# A nanobody against a Paenibacillus carrier domain

Let's begin with a lysine. It sits on the first helix of our target, a carrier domain-containing protein from Paenibacillus, and offers both a positive charge and a long, greasy stem. Our binder was a nanobody, and a script made substitutions in it, always starting from the best design so far, the incumbent. Every structure and every verdict here came from computation, and no affinity was measured.

Here is the target: MDAVNKIADVIVIKVKQLLEFQEDIDLDEDLIALGLNSMDLMALSVDLEDIFNIDFKPEELLFKNFSSIRKLSGLIEKKMNG

And here is the starting nanobody: QVQLQESGGGLVQAGGSLRLSCAASGSIFRFDYVGWYRQAPGKQRELVAVIVNGGIVYADSVKGRFTISRDNAKNTVYLQMDSLRPEDTAVYYCNADDSSSGRQDYWGQGTQVTVSS

The predicted pose of the binder on its target:
């Protein structure tokens, strides 16, 4: 790995814990296909708000934003800089 | 530019403890991501523990045994490693990211930790 995506690394840890998934998760892996449902999305959002000290807007709590590590990392990075 | 210098590594028996230190040449309190990674032979570098804005995150393999902290007055980040196991053997790297200054990514040179059974 030539570069470290630090926000993604944190998110992977939390997603693995939530889904009880033991294998590596690629940045573009479809988390919904791995089993992420609406209850998981809400639990994950609360955990990530706490960890990163951010607040998700209601319009951001969508499967399209939580469907991959890359998309979720991008949203969090944007909110940390805003 | 910030430079990071790790220290505190060494050889220790299983069940023992070590405290790693990471001294920064500049203020570390402005980093919104600071922590520790490790790399064992033949494996990819992995996150061990990180302080990120309002939280602390540990890899599952070290949770309950390792404690990350920082002392902003000393510009130092610590990793207290207790109940060490042979599988903790790796080179440990300090990492910091200053996203407010254009996302400068800083790494130390690494310090070897070897845990014998």
């Amino acid at each position: 790995m030539d570069a470290v995506n630090k926000i993604a690394d944190v998110i992977v840890i939390k997603v693995k814990q939530l889904l009880e998934f033991q294998e590596d998760i690629d940045l573009d892996e479809d988390l919904i296909a791995l089993g992420l449902n609406s209850m998981d999305l809400m639990a994950l959002s609360v955990d990530l708000e706490d960890i990163f000290n951010i607040d998700f807007k209601p319009e951001e709590l969508l499967f399209k934003n939580f469907s991959s590590i890359r998309k979720l990392s991008g949203l969090i990075e944007k909110k940390m800089n805003g | 530019q910030v430079q990071l210098q790790e220290s505190g590594g060494g050889l220790v028996q299983a069940g023992g403890s070590l405290r790693l230190s990471c001294a920064a040449s500049g203020s570390i309190f402005r980093f919104d991501y600071v922590g520790w990674y490790r790399q064992a032979p033949g494996k990819q570098r992995e996150l061990v523990a990180v302080i990120v804005n309002g939280g602390i995150v540990y890899a599952d393999s070290v949770k309950g045994r390792f404690t990350i902290s920082r002392d902003n007055a000393k510009n130092t980040v610590y990793l207290q490693m207790d109940s060490l196991r042979p599988e903790d053997t790796a080179v440990y790297y300090c990492n910091a990211d200053d996203s407010s200054s254009g996302r400068q990514d800083y790494w130390g040179q690494g310090t070897q930790v070897t845990v014998s059974s």

Numbering runs sequentially along each chain, without an antibody scheme. That lysine is the target's Lys6, and at the outset the binder's Tyr33, Asn95, Asp97 and Asp105 surrounded it. The framework lay against target Val4, Asp9, Ile13 and Gln17, CDR2 lay near target Ile51 and Phe52, and CDR3 reached target Glu77 and Asn81. All substitutions were in the binder.

## Aspartate 32 to glycine, tyrosine 33 to serine, glycine 54 to serine

In CDR1, Tyr33 rested on target Lys6 and Val10 and hydrogen-bonded to the lysine's backbone. Asp32 only grazed target Met80, and Gly54 target Asp50 and Ile51. Predicted binding was essentially unchanged, so the incumbent stayed. Ser33 still touched Lys6. Binder Asp97 lost its salt bridge, but Asp105 gained a hydrogen bond to the target's Val4 backbone, perhaps compensating.

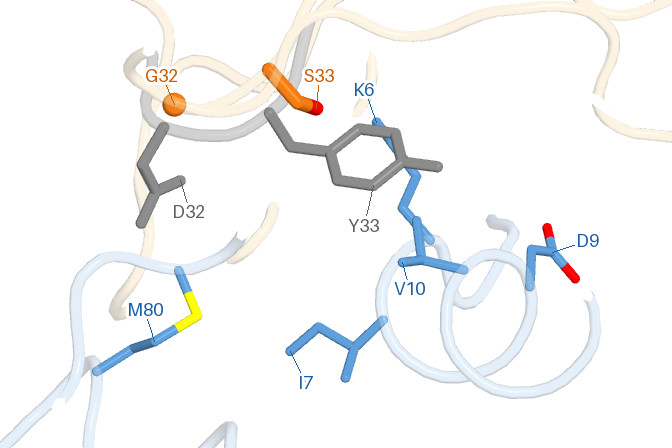
Tyrosine 33 to serine and aspartate 32 to glycine near target Lys6, Val10 and Met80, with old side chains gray, new ones orange and target residues blue. Here and below, any dashes link polar atoms that lie close in one sampled model; a bond that most other predictions lack is treated as absent in the text.

## Tyrosine 33 to phenylalanine, serine 99 to aspartate, arginine 103 to serine

Besides Tyr33, this variant changed two CDR3 residues: Ser99, with no lasting contact, and Arg103, which paired with target Glu77 and hydrogen-bonded to Asn81. The computed effect was neutral, and nothing was kept. Phe33 spread over target Lys6, Ile7, Phe52 and Met80, possibly offsetting the lost polar contacts of Arg103 and Asp97.

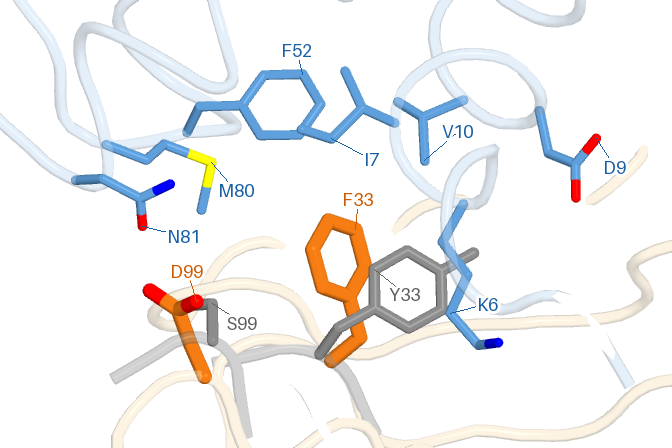
Tyrosine 33 to phenylalanine and serine 99 to aspartate, with target Lys6, Ile7, Phe52, Met80 and Asn81.

## Aspartate 97 to glutamate, arginine 103 to leucine

Asp97 formed a salt bridge with target Lys6, and Arg103 with target Glu77. Predicted binding was weaker, and the pair was dropped. The complex could not be modelled reliably, so we cannot tell whether the longer acid or the leucine was responsible.

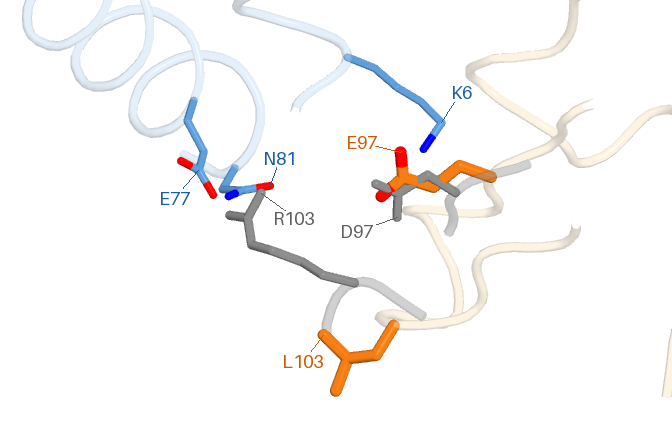
Aspartate 97 to glutamate and arginine 103 to leucine, with target Lys6, Glu77 and Asn81.

## Tyrosine 33 to histidine, asparagine 95 to arginine

Both original residues leaned on target Lys6. This variant was computed to be unfavorable and was set aside. Its placement was uncertain, though an arginine beside that lysine would plausibly be repelled.

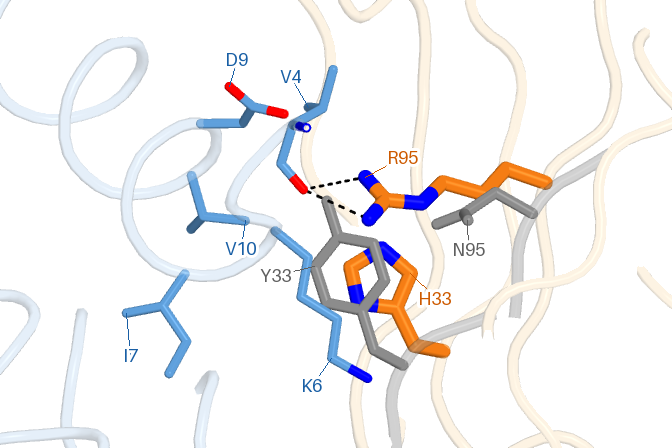
Asparagine 95 to arginine and tyrosine 33 to histidine, with target Val4, Lys6 and Val10.

## Glycine 54 to valine, serine 99 to asparagine

Gly54, in CDR2, skimmed target Asp50 and Ile51, while Ser99 had no stable partner. Predicted binding came out weaker, leaving the incumbent in place. No trustworthy structure emerged, and those sparse contacts do not explain the loss.

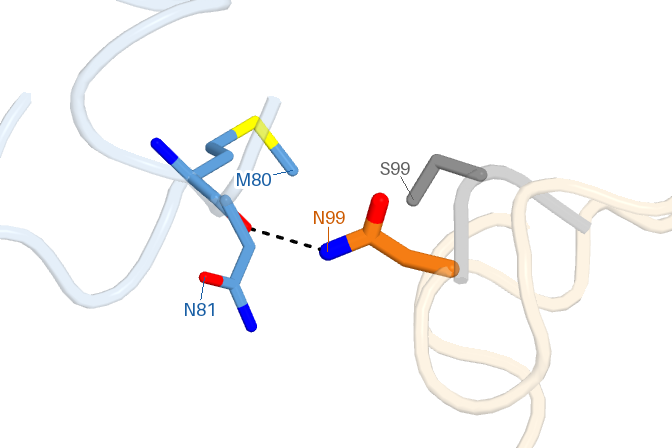
Serine 99 to asparagine, with target Met80 and Asn81.

## Glycine 55 to lysine, serine 100 to valine

Gly55 also just brushed target Asp50 and Ile51, and Ser100 held nothing consistently. Predicted binding was much stronger, and this variant became the incumbent. Lys55 formed a salt bridge with Asp50, and Val100 settled on target Met80. The binder's Val52 now met target Ile51, and its Asn53 hydrogen-bonded to that residue's backbone. A complementary charge and a new hydrophobic contact could both have helped, but they arrived together.

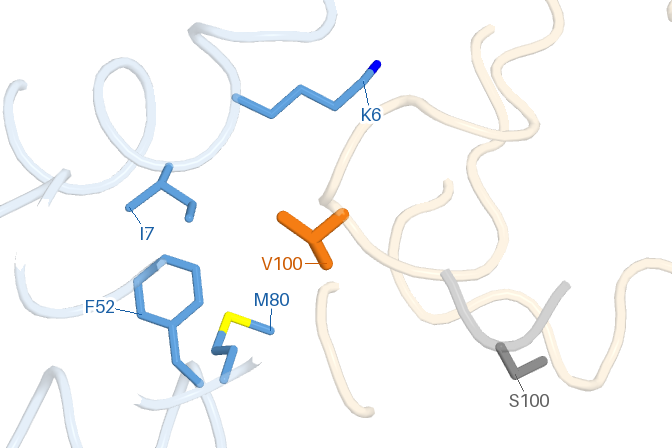
Serine 100 to valine, the old binder laid onto the new pose, with target Lys6, Ile7, Phe52 and Met80.

## Tyrosine 33 to threonine, asparagine 53 to isoleucine

In the new incumbent, Tyr33 lay against target Lys6, and binder Asn53 held the backbone of target Ile51. The pair was computed to be strongly unfavorable and was discarded. Thr33 still reached Lys6, but Ile53 only grazed target Phe52 and Met80. Its side chain cannot hydrogen-bond, a likely part of the cost.

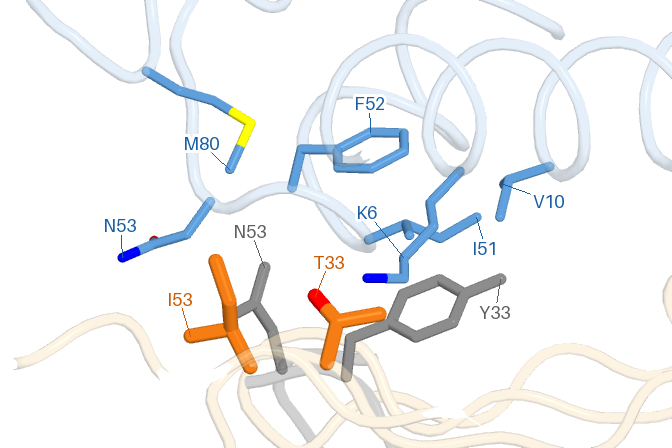
Asparagine 53 to isoleucine and tyrosine 33 to threonine, with target Lys6, Ile51, Phe52 and Met80.

## Tyrosine 33 to arginine, asparagine 53 to phenylalanine

The same contacts, with target Lys6 and Ile51, were at stake. Predicted binding was far weaker, and the incumbent stood. Without a dependable structure, we can only suspect charge repulsion near Lys6 and the missing backbone hydrogen bond.

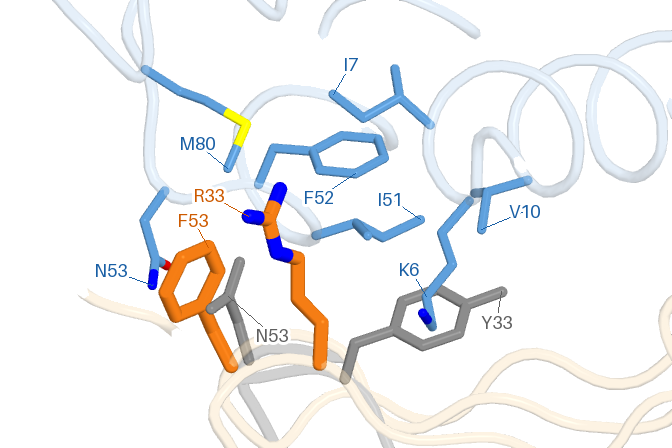
Asparagine 53 to phenylalanine and tyrosine 33 to arginine, with target Lys6, Ile51 and Phe52.

## Serine 99 to threonine, serine 101 to leucine

These CDR3 serines made only glancing contact, Ser99 with target Met80 and Ser101 with target Ala3. The change was computed to be favorable, and both substitutions were carried forward. Thr99 remained marginal, while Leu101 lay on target Glu77 and Met80, and binder Arg103 regained its hydrogen bond to target Asn81. Covering more of the methionine seems a reasonable explanation, though leucine was not tested alone.

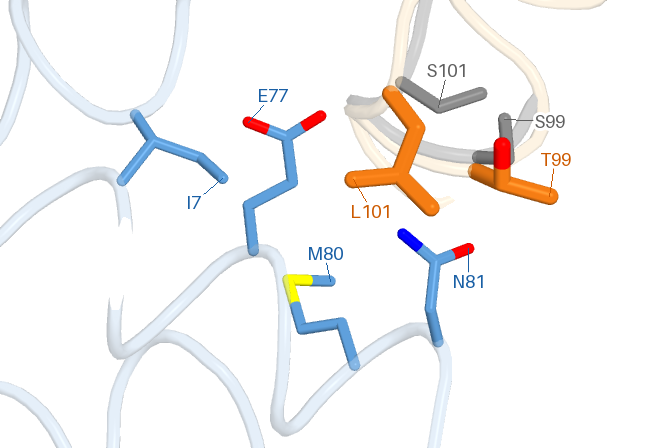
Serine 101 to leucine and serine 99 to threonine, with target Glu77, Met80 and Asn81.

## Asparagine 95 to aspartate, aspartate 98 to leucine

Asn95 was by now only lightly touching target Lys6, and Asp98 had no regular contact. Predicted binding stayed about level, so neither substitution was kept. Asp95 did form a salt bridge with Lys6, while Leu98 found no partner. An extra ion pair evidently did not guarantee a gain.

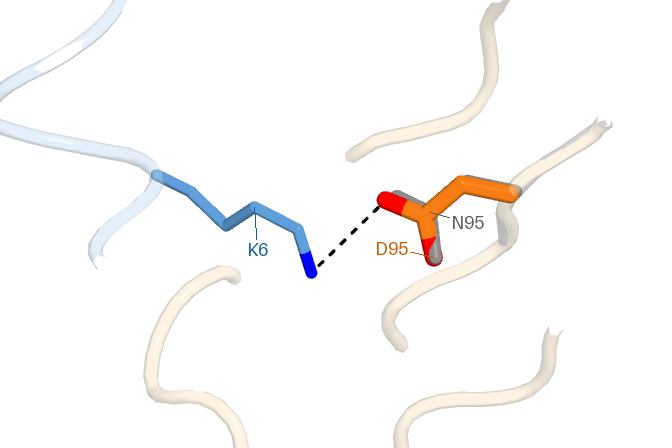
Asparagine 95 to aspartate, with target Lys6.

## Aspartate 32 to alanine, tyrosine 33 to tryptophan, asparagine 95 to aspartate

Asp32 was free of the target, Tyr33 rested on target Lys6, and Asn95 grazed it. Predicted binding was stronger, and all three substitutions entered the incumbent. Trp33 covered both Lys6 and target Val10, Asp95 paired with the lysine's charge, and Ala32 stayed clear. A broad ring suits that hydrophobic surface, but since the previous variant also carried Asp95, the gain may have needed the CDR1 changes or the whole combination.

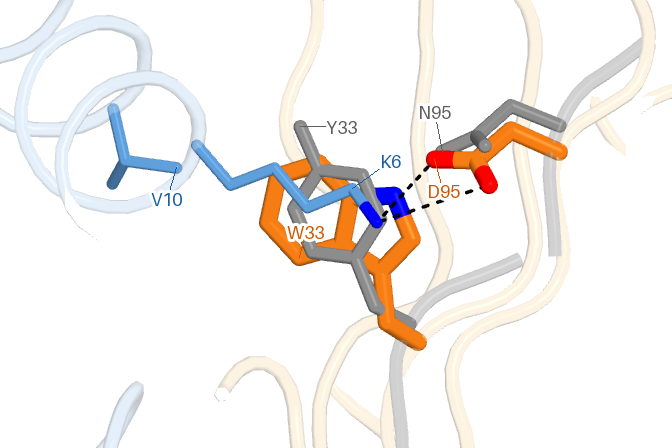
Tyrosine 33 to tryptophan and asparagine 95 to aspartate, with target Lys6 and Val10.

## Tryptophan 33 to aspartate, leucine 101 to histidine

Trp33 covered target Lys6 and Val10, and Leu101 sat on target Met80. This proved highly unfavorable in the computation and went no further. The binder shifted. Asp33 touched Lys6 without a salt bridge, His101 lost hold of the target, and binder Val100 left Met80. Stripping hydrophobic cover from two places probably loosened the interface.

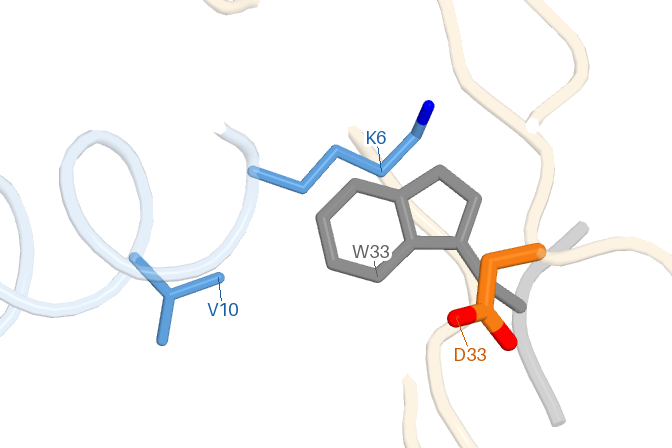
Tryptophan 33 to aspartate, with target Lys6 and Val10.

## Valine 52 to glutamate, valine 57 to aspartate

These CDR2 valines nestled against target Ile51 and Ile13, respectively. Predicted binding was much weaker, and the valines stayed. No convincing arrangement was found, but pressing carboxylates against isoleucines would likely cost them their water and offer nothing in return.

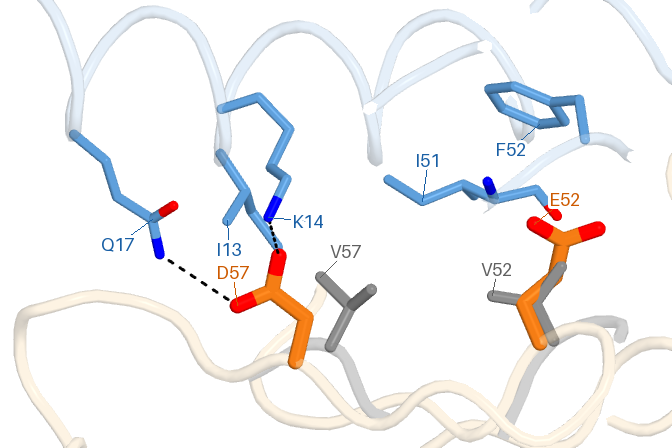
Valine 57 to aspartate and valine 52 to glutamate, with target Ile13, Ile51 and Phe52.

## Valine 100 to proline, arginine 103 to histidine, aspartate 105 to glycine

Val100 touched target Lys6 and Met80, Arg103 hydrogen-bonded to target Asn81, and Asp105 paired with Lys6. The set was computed to be very unfavorable and was rejected. Pro100 contacted target Phe52 and Met80, but His103 and Gly105 engaged nothing. The lost polar contacts may have mattered, as may proline's constraint on the loop.

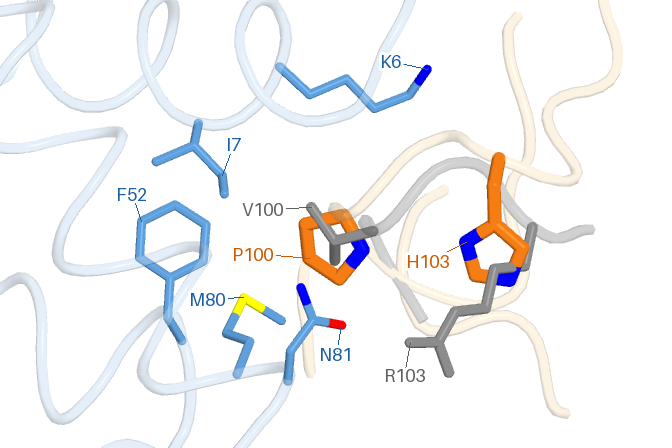
Valine 100 to proline and arginine 103 to histidine, with target Lys6, Phe52, Met80 and Asn81.

## Asparagine 53 to phenylalanine, alanine 59 to lysine, aspartate 95 to glycine

Binder Asn53 held the target's Ile51 backbone, Ala59 skimmed target Ile13, and Asp95 paired with target Lys6. Weaker predicted binding left the incumbent unchanged. Phe53 lay on the target's Phe52, Asn53 and Met80, and Lys59 remained peripheral. The new packing apparently did not repay the lost hydrogen bond and salt bridge, or Trp33's departure from target Val10.

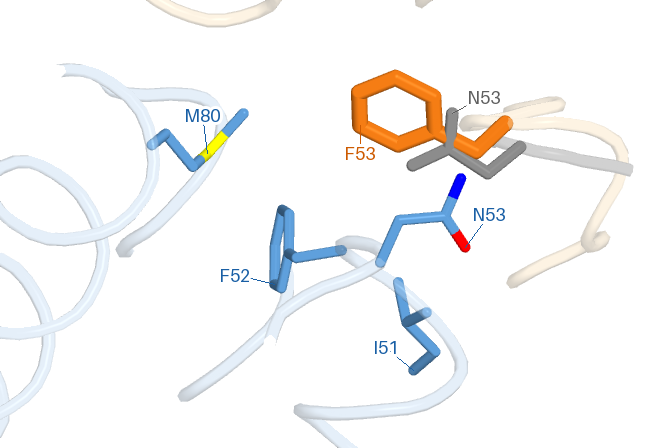
Asparagine 53 to phenylalanine, with the target's Ile51, Phe52, Asn53 and Met80.

## Alanine 59 to leucine, aspartate 97 to glutamine

Ala59 sat at the edge of target Ile13, and Asp97 made its salt bridge with target Lys6. The variant was computed to be unfavorable and was not retained. Leu59 added no real contact. Gln97 still hydrogen-bonded to the lysine, which suggests that a neutral partner was a poorer match, although binder Arg103 also released target Asn81.

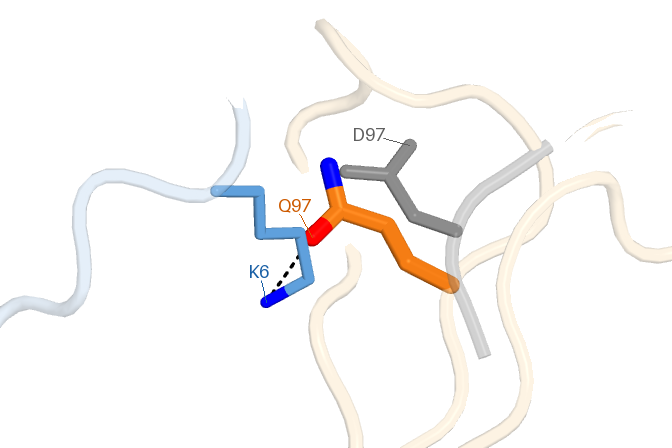
Aspartate 97 to glutamine, with target Lys6.

## Tyrosine 58 to tryptophan, aspartate 95 to arginine

Tyr58 brushed target Ile13 and Gln17, while Asp95 paired with target Lys6. Predicted binding was far weaker, so the incumbent held. Trp58 stayed on the fringe, but Arg95 put a positive charge right beside the lysine. Repulsion is the likeliest reason, and it fits the earlier variant with arginine there.

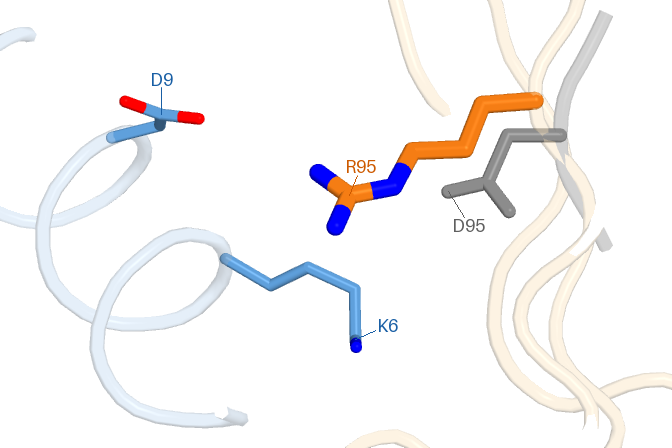
Aspartate 95 to arginine, with target Lys6 and Asp9.

## Valine 57 to phenylalanine, aspartate 95 to glutamate, threonine 99 to arginine

Val57 rested on target Ile13, Asp95 paired with target Lys6, and Thr99 grazed target Met80. Together the substitutions were computed to be strongly unfavorable, and none was kept. Glu95 preserved the salt bridge, Arg99 hardly engaged, and Phe57 spread across target Val10, Ile13, Lys14 and Ile51. Yet framework Tyr37 lost its hydrogen bond to target Asp9, and Leu47 left Ile13. The extra bulk may have pried the framework away.

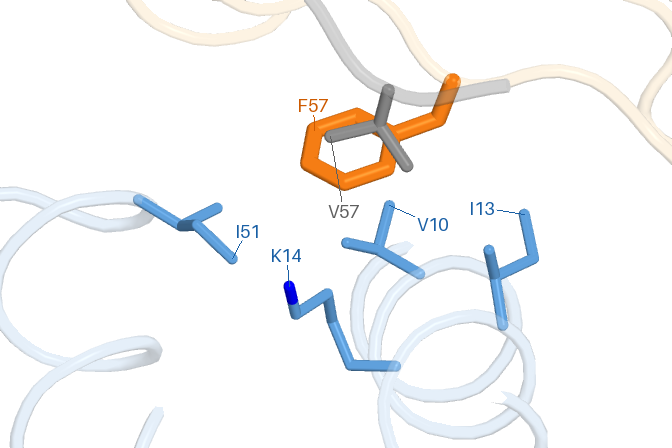
Valine 57 to phenylalanine, with target Val10, Ile13, Lys14 and Ile51.

## Leucine 101 to proline, glycine 102 to serine

Leu101 lay on target Met80, and Gly102 had no persistent contact. Predicted binding ended up much weaker, and the pair was dropped. Pro101 touched target Glu77, Met80 and Asn81, Ser102 touched nothing steadily, and binder Arg103 lost its hydrogen bond to Asn81. The contacts explain little of so large a loss, though both substitutions could have restricted the loop's backbone.

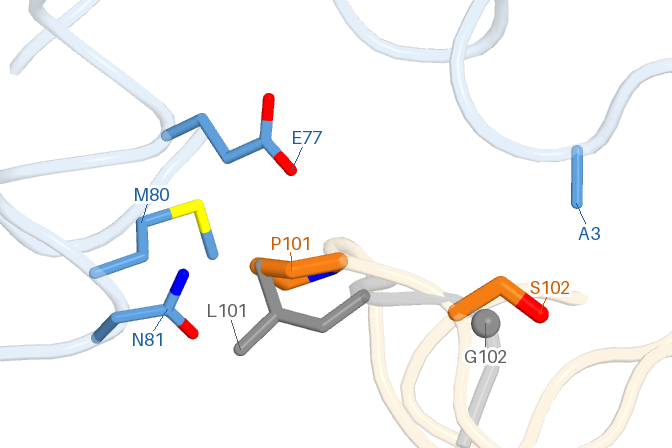
Leucine 101 to proline and glycine 102 to serine, with target Glu77, Met80 and Asn81.

## What this target wants

The best design carried Ala32, Trp33, Lys55, Asp95, Thr99, Val100 and Leu101. Its interface was modelled with confidence, and its predicted binding was much stronger than at the start.

Here is its sequence: QVQLQESGGGLVQAGGSLRLSCAASGSIFRFAWVGWYRQAPGKQRELVAVIVNGKIVYADSVKGRFTISRDNAKNTVYLQMDSLRPEDTAVYYCDADDTVLGRQDYWGQGTQVTVSS

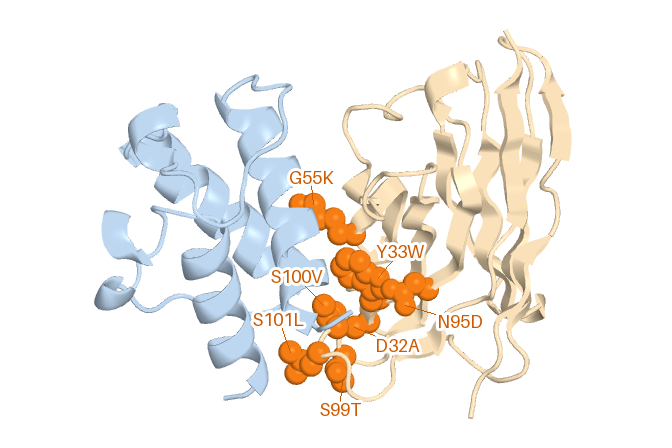
The final complex, target pale blue and binder pale orange, with side chains that differ from the start as orange spheres.

So we return to the lysine. The predictions favored meeting the charge of target Lys6 with aspartates at binder positions 95, 97 and 105, and covering its stem and Val10 with tryptophan at 33, although early variants tolerated serine or phenylalanine there. In CDR2 they favored lysine at 55 opposite target Asp50, asparagine at 53 for the Ile51 backbone, and compact valines at 52 and 57 against the target's isoleucines. In CDR3 they favored valine at 100 and leucine at 101 over target Met80, with Arg103 reaching target Asn81. Framework Tyr37, Leu47 and Asp60, never varied, supported the interface at target Asp9, Ile13 and Gln17.

The predictions argued against arginine next to Lys6, acids on the hydrophobic patches, hydrophobic replacements for binder Asn53, a bulky ring at 57, and proline at 100 or 101. Because substitutions always came in groups, each of these preferences remains an inference.